Designing a nanobody against a cellular retinoic acid binding protein

How does a binder fit a surface where greasy leucine and isoleucine side chains lie among lysines, hydroxyl groups and exposed backbone? This site on a cellular retinoic acid binding protein from Hypocreales poses that problem.

Target sequence: MQDVIVGKYRLSKTENFDAFLAEIGLGYIKRKLAQSTSPEITITRDGDRWTMVTSSALSTSEITFALGEDFPEDRQDGVSVTSNISADGNTTWTQTQKPGDGKDVTIVREFGERELRVTSTVGGVTANRVYERI

Starting nanobody: QVQLQESGGGLVQPGGSLRLSCIASGRTSNIVFMGWFRQVPGKERTFVSGIILIFDRTYYVNSVKGRFTISRDRAKNTVYLQMNSLKPEDTAVYYCAAIKYNYKADYWGQGTQVTVSS

Predicted starting complex, target first:
């Protein structure tokens, strides 16, 4: 599990992300900003705690969590959510983001030797993003 | 934190030109976007043109492409909208907008009226 997950990843492919961002309620300009850069994800671990940093030229975010344990997350759109990331086998994480007032988001991360596949779903709208390990 | 001041609006005839200016002051570090929106009475503000500052990448709504040009003066924290070949449909209040790094806050100016009439 950890050998496949820990590392750095750079966005290489994206599909339907504008529609996903629109469905969560992000306005036109912020959708353009979010899509104007290629973010990098850095995943590290300390014991049973994970840290995921997503950074680009226009933004940086960081979450620290234990698998299966709820944690607060401030999304880049300014919405505070309760998140939970659980493992489904050795190489798949499923995250839920629950905003309380708004639509729940599900994010499935499939870790491979050379890539991370990210499937994000809100309100029946699904985006797919592929990051390459760097 | 950030104050935006527009200027340059006015009354022009169809086919005329205006140049809008927006000066940002206050805590202007980490502004990543500056641009223009417009609003007619009873309708929502709509995007006109903008610059992603770190890349100098410009955007335009289709109805103004080829007629409007956005530019900036980095030293003066100012963006400009050169509006050529103005049409009655361009009549609106034009607002300057700015967004800071991490998209946490939107800042807006007070607006400047542009009126295009024959």
């Amino acid at each position: 599990m950890q050998d496949v997950i820990v590392g750095k990843y750079r966005l290489s492919k994206t599909e339907n992300f504008d529609a996903f961002l629109a469905e969560i309620g992000l306005g036109y300009i912020k959708r353009k900003l979010a899509q104007s850069t290629s973010p990098e994800i850095t995943i590290t671990r300390d014991g049973d705690r994970w840290t995921m940093v997503t950074s680009s030229a226009l933004s940086t975010s960081e979450i620290t969590f234990a698998l299966g344990e709820d944690f607060p997350e401030d999304r880049q759109d300014g919405v505070s959510v309760t998140s939970n990331i659980s493992a489904d086998g050795n190489t798949t994480w499923t995250q839920t983001q629950k905003p309380g007032d708004g639509k729940d988001v599900t994010i499935v991360r499939e870790f491979g030797e050379r890539e991370l596949r990210v499937t994000s779903t809100v309100g029946g709208v699904t985006a797919n993003r592929v990051y390459e390990r760097i | 934190q950030v104050q935006l001041q527009e200027s340059g609006g006015g009354l022009v005839q169809p086919g005329g030109s205006l140049r809008l200016s927006c000066i940002a002051s206050g805590r202007t570090s980490n502004i990543v976007f500056m641009g223009w929106f417009r609003q007619v009475p009873g309708k929502e503000r709509t995007f006109v043109s903008g610059i992603i500052l770190i890349f100098d990448r410009t955007y335009y709504v289709n109805s103004v492409k080829g007629r409007f040009t956005i530019s900036r003066d980095r030293a003066k924290n100012t963006v400009y909208l050169q509006m050529n070949s103005l049409k009655p449909e361009d009549t609106a209040v034009y607002y300057c907008a700015a967004i800071k790094y991490n998209y946490k806050a939107d800042y807006w100016g007070q607006g400047t009226q542009v009126t295009v009439s024959s």

All structures and changes in binding here are computed, not measured. Numbering is sequential along each chain, not by an antibody scheme. Every substitution is in the binder and is made on the running best, initially the starting nanobody.

1. Problem: F55 in CDR2 touches target T37. In CDR3, Y101 meets target L58, S59 and T60, and Y103 meets target K30, L33, L58, S59 and Q76. Is F55L+Y101T+Y103H a better, worse or equivalent binder? Solution: Worse, by prediction. No reliable pose emerges. Smaller side chains may cover the site less well, but their effects cannot be separated.

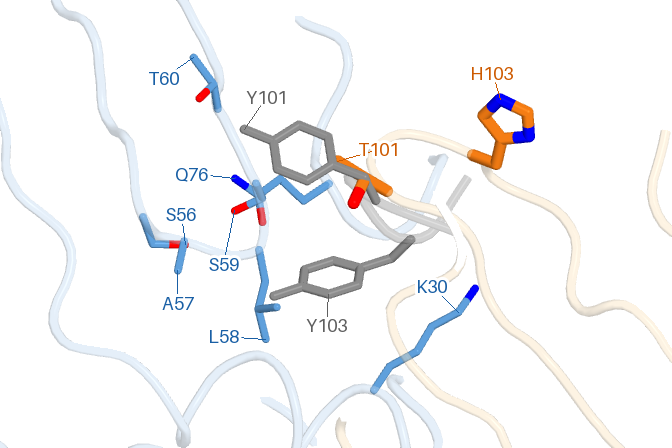
Y103H and Y101T (old gray, new orange), overlaid on the earlier pose near target K30, L58 and T60 (blue). These views use one predicted model apiece and draw its polar contacts as dashes; some don't hold up in repeat predictions, and the text doesn't count them.

2. Problem: V32 in CDR1 rests against target L58. Does binding survive V32F intact? Solution: No, predicted binding weakens. The nanobody cannot be placed with confidence, perhaps because a phenyl ring needs too much room.

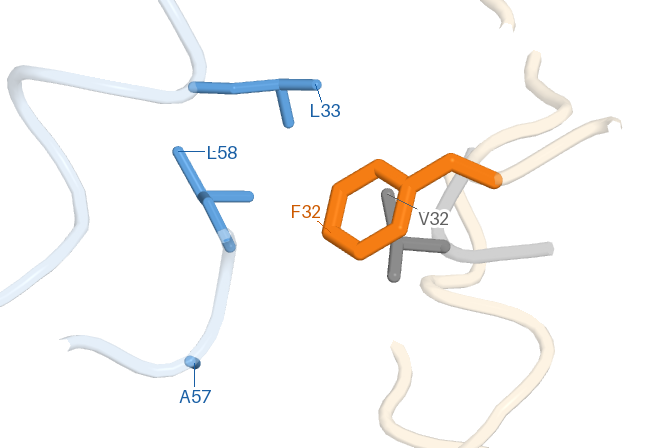
V32F beside target L33, A57 and L58.

3. Problem: V32 touches target L58, while Y101 hydrogen-bonds to target T60 and Y103 lies against target L33 and its surroundings. Should I expect V32I+Y101F+Y103F to boost binding? Solution: Yes, a boost is predicted, and this becomes the running best. I32 reaches target L33 as well as L58. F101 gives up the hydrogen bonds but spans target A57 through T60, and F103 meets target K30, L33, L58 and Q76. A more nonpolar face probably suits this patch, though the credit belongs to the set.

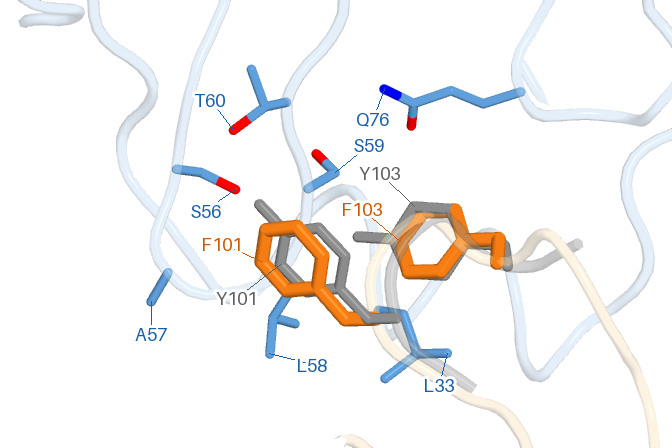
Y103F and Y101F near target L33, L58, T60 and Q76.

4. Problem: Y59 in CDR2 touches target K32. In CDR3, I99 contacts target I29 and L33, and D106 grazes target K30. True or false: Y59E+I99L+D106E would raise affinity. Solution: False; predicted affinity falls sharply, with no dependable pose. Losing a ring or reshaping position 99 may cost more than glutamates gain near the target's lysines.

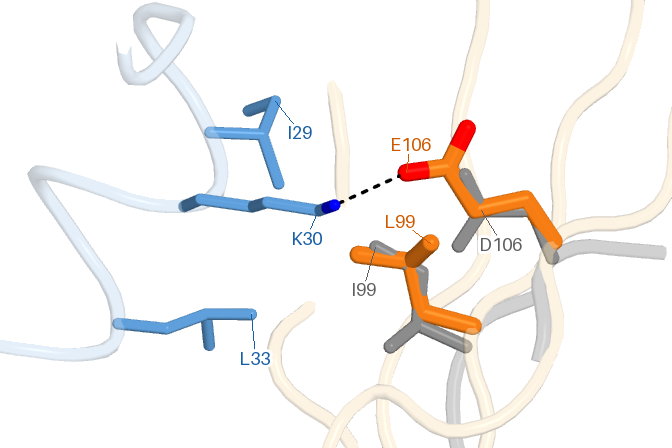
I99L and D106E near target I29, K30 and L33.

5. Problem: F33 in CDR1 and I99 both contact target I29 and L33, and I52 in CDR2 touches target L33. Does the nanobody bind better with F33Y+I52L+I99L? Solution: No, it is predicted to bind far worse, and its placement is uncertain. I99L appears in both this round and the previous one, making it a suspect, although neither isolates it.

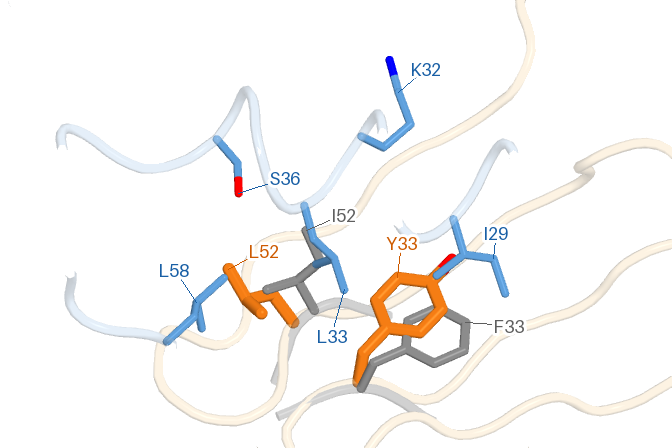
I52L and F33Y near target I29, L33 and L58.

6. Problem: F101 lies along target A57 through T60. Does F101I send binding up, down or leave it flat? Solution: Down, in the model. Isoleucine touches only target L58, suggesting that a ring's breadth helps cover this stretch.

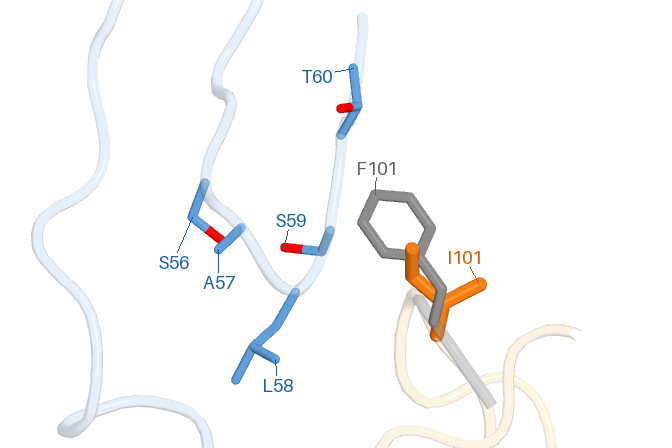
F101I beside target S56 through T60.

7. Problem: F33 sits against target I29 and L33, and Y59 against target K32. Evaluate F33W+Y59W: better, worse or equivalent? Solution: A better predicted binder, and the new running best. W33 keeps both partners and W59 adds target L33, although I32 loses target L33 and F55 loses target S36. The larger rings plausibly bury more of the helix, but either could be responsible.

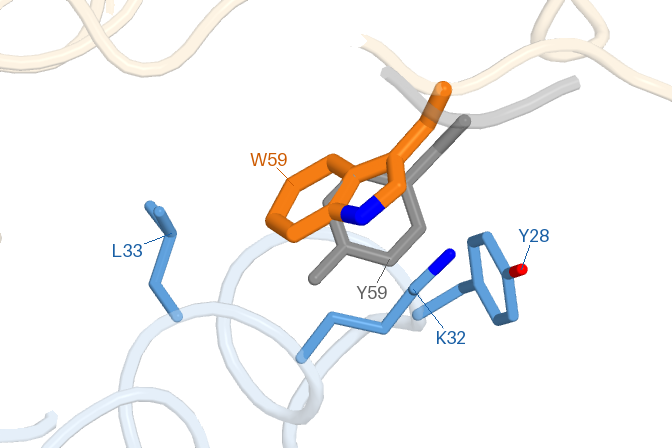
Y59W beside target Y28, K32 and L33.

8. Problem: I99 nestles against target I29, K30 and L33. Does binding survive I99E intact? Solution: No, it is predicted to weaken greatly. No trustworthy pose results. Burying a carboxylate between hydrophobic side chains probably costs more than the nearby lysine repays.

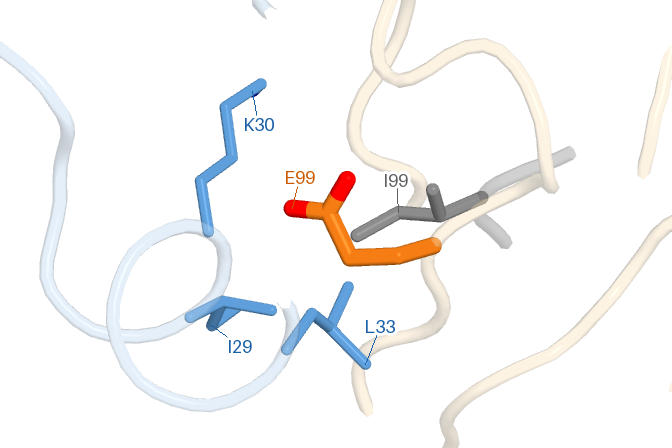
I99E near target I29, K30 and L33.

9. Problem: With I99 still against target I29, K30 and L33, should I expect I99F to boost binding? Solution: No, expect a decline. Phenylalanine touches the same residues, so the contacts do not explain the loss. Shape may matter here as well as greasiness.

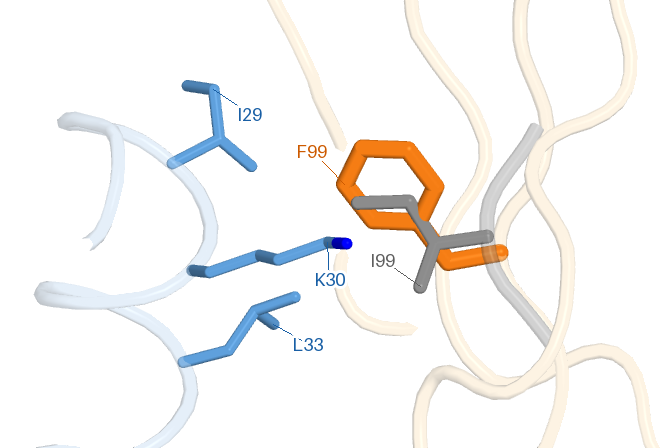
I99F near target I29, K30 and L33.

10. Problem: N102 in CDR3 pairs backbone to backbone with target L58, touches target S59 and hydrogen-bonds to the backbone of target T60. True or false: N102L would raise affinity. Solution: False; computed affinity drops steeply, leaving no convincing pose. Leucine lacks the side-chain amide that likely helps align this loop with the target's strand.

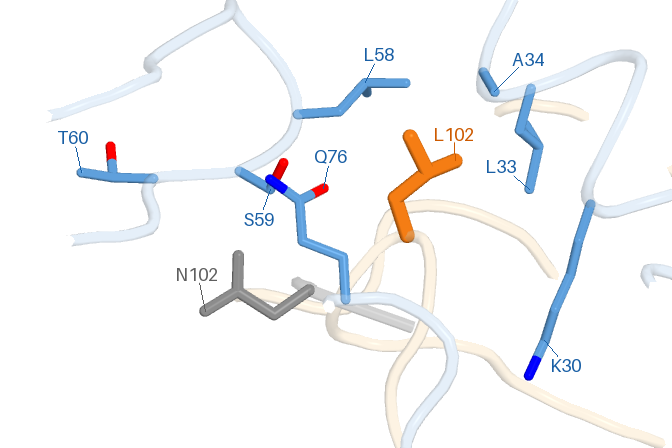
N102L near target L58, S59 and T60.

11. Problem: D106 forms a salt bridge with target K30. Does the nanobody bind better with D106M? Solution: Yes, better by prediction, and the substitution joins the running best. M106 makes no lasting target contact, while W59 gains target I29. An exposed salt bridge can be worth little, but the contacts do not clearly explain the improvement.

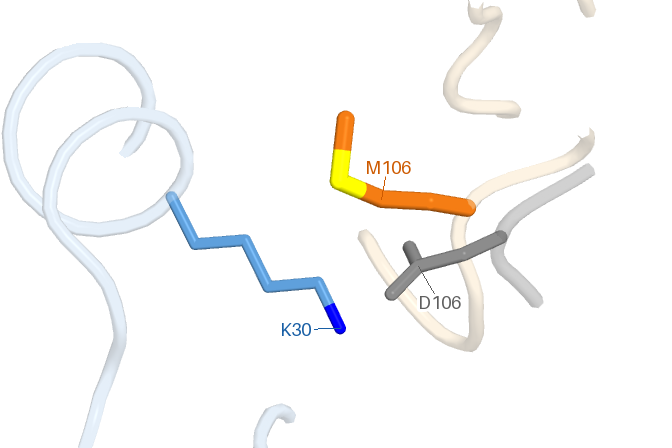
D106M near target K30.

12. Problem: F55 rests on target T37, and N102 hydrogen-bonds to the target backbone at L58 and T60. Up, down or flat: how does F55Y+N102D affect binding? Solution: Far down, in the model, with no secure placement. Aspartate cannot donate a side-chain hydrogen bond as asparagine does, which fits round 10, though F55Y may contribute.

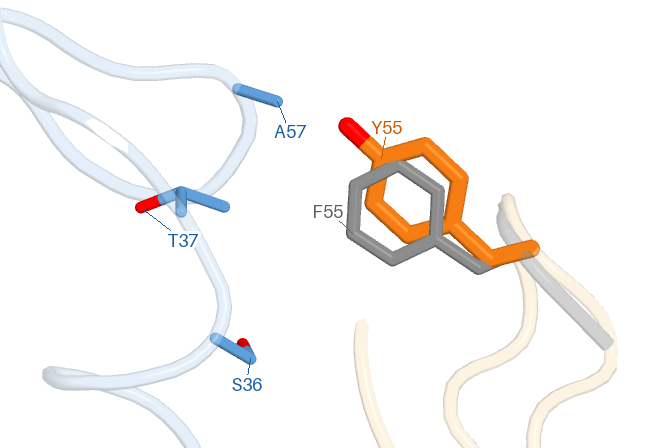
F55Y overlaid on the earlier pose near target S36, T37 and A57.

13. Problem: F103 contacts target K30, L33, A34, L58 and Q76, and both it and K104 make backbone hydrogen bonds to target K30. Evaluate F103S+K104Y: better, worse or equivalent? Solution: A far worse predicted binder. S103 holds no stable contact, and Y104 only brushes target K30 and Q76. Binder I54 also loses target A57 and L58, and W59 loses target I29. Removing the central ring is the likelier cause, though it is not tested alone.

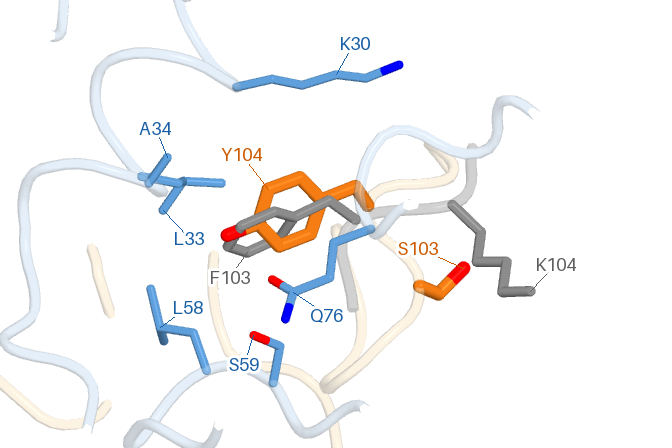
F103S and K104Y near target K30, L33, L58 and Q76.

14. Problem: R57 in CDR2 only skims target S36. Does binding survive R57K intact? Solution: Yes, predicted binding is about the same, and the running best keeps arginine. K57 has no persistent contact, and I54 loses target A57. Both lost contacts appear marginal.

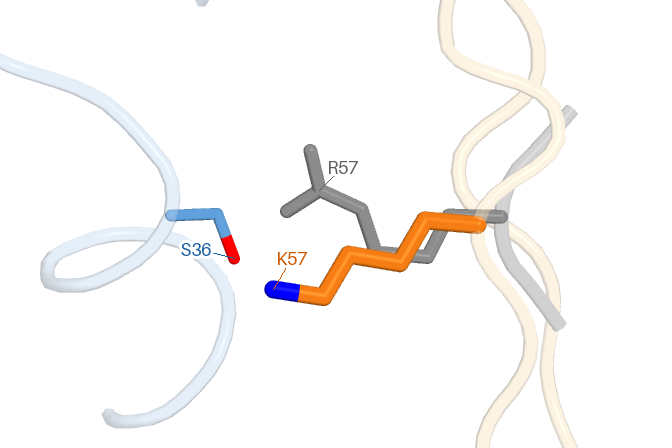
R57K near target S36.

15. Problem: F55 leans on target T37. Should I expect F55T to boost binding? Solution: No, expect a large decline. T55 finds no steady partner, and W59 loses target I29. Threonine is probably too short to replace the ring.

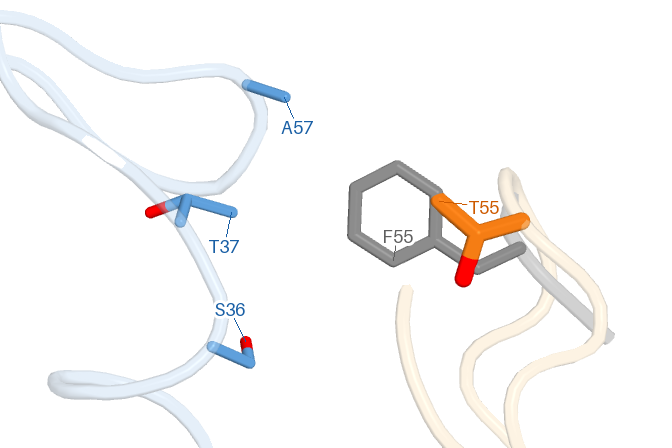
F55T near target S36, T37 and A57.

16. Problem: W33 and I99 cover target I29 and L33, while F101 covers target L58 through T60. True or false: W33Y+I99V+F101D would raise affinity. Solution: False; predicted affinity plunges, and no pose is reliable. Shrinking all three side chains and placing a charge by target L58 probably undermines nonpolar packing.

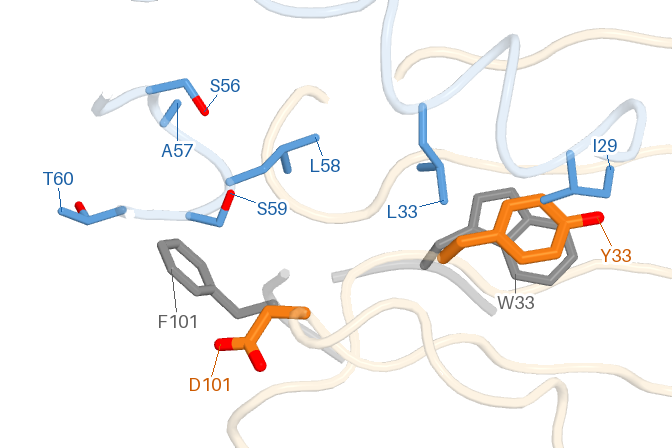
F101D and W33Y near target I29, L33, L58 and T60.

17. Problem: I32 touches target L58. Does the nanobody bind better with I32P? Solution: No, modelled binding is worse. P32 retains that contact, but the pose shifts. W33 trades target I29 for L58, F47 trades target I29 for a backbone hydrogen bond to target Y28, F37 gains target I29, and I52 loses target L33. Proline's constrained backbone may reshape CDR1.

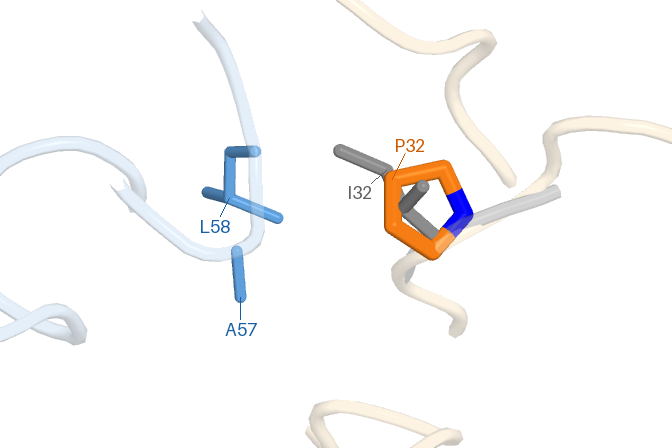
I32P near target A57 and L58, with the old binder overlaid on the new pose.

The overall best is the design from round 11, carrying V32I+F33W+Y59W+Y101F+Y103F+D106M. It is predicted to bind far better than the start, with moderate confidence in its modelled interface.

Final sequence: QVQLQESGGGLVQPGGSLRLSCIASGRTSNIIWMGWFRQVPGKERTFVSGIILIFDRTWYVNSVKGRFTISRDRAKNTVYLQMNSLKPEDTAVYYCAAIKFNFKAMYWGQGTQVTVSS

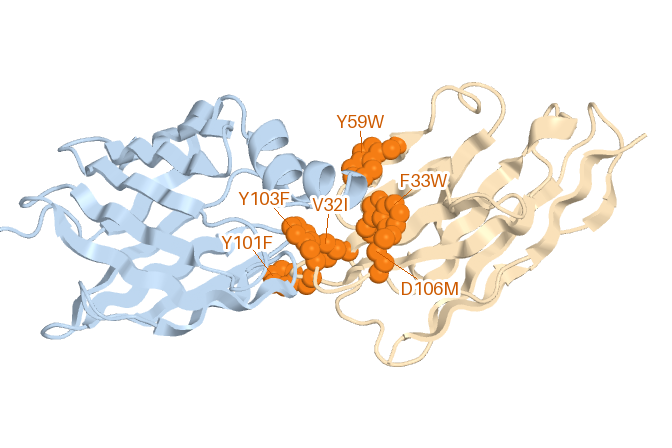
The final complex, with the target pale blue, the binder pale orange and the changed side chains as orange spheres.

What does this target want? The predictions favor a broad hydrophobic face over target I29, L33 and L58. On the binder, that means tryptophans at 33 and 59, tested as a pair, and phenylalanines at 101 and 103, with F55 reaching target T37. They favor isoleucine at 32 and 99, where shape seems to matter, and asparagine at 102 to hydrogen-bond with the target backbone. Position 57 tolerates lysine, and 106 does better with methionine than with its salt-bridging aspartate. The predictions argue against shrinking the contacting rings, putting phenylalanine at 32 or 99, introducing proline at 32 or glutamate at 99, and giving up the amide of N102.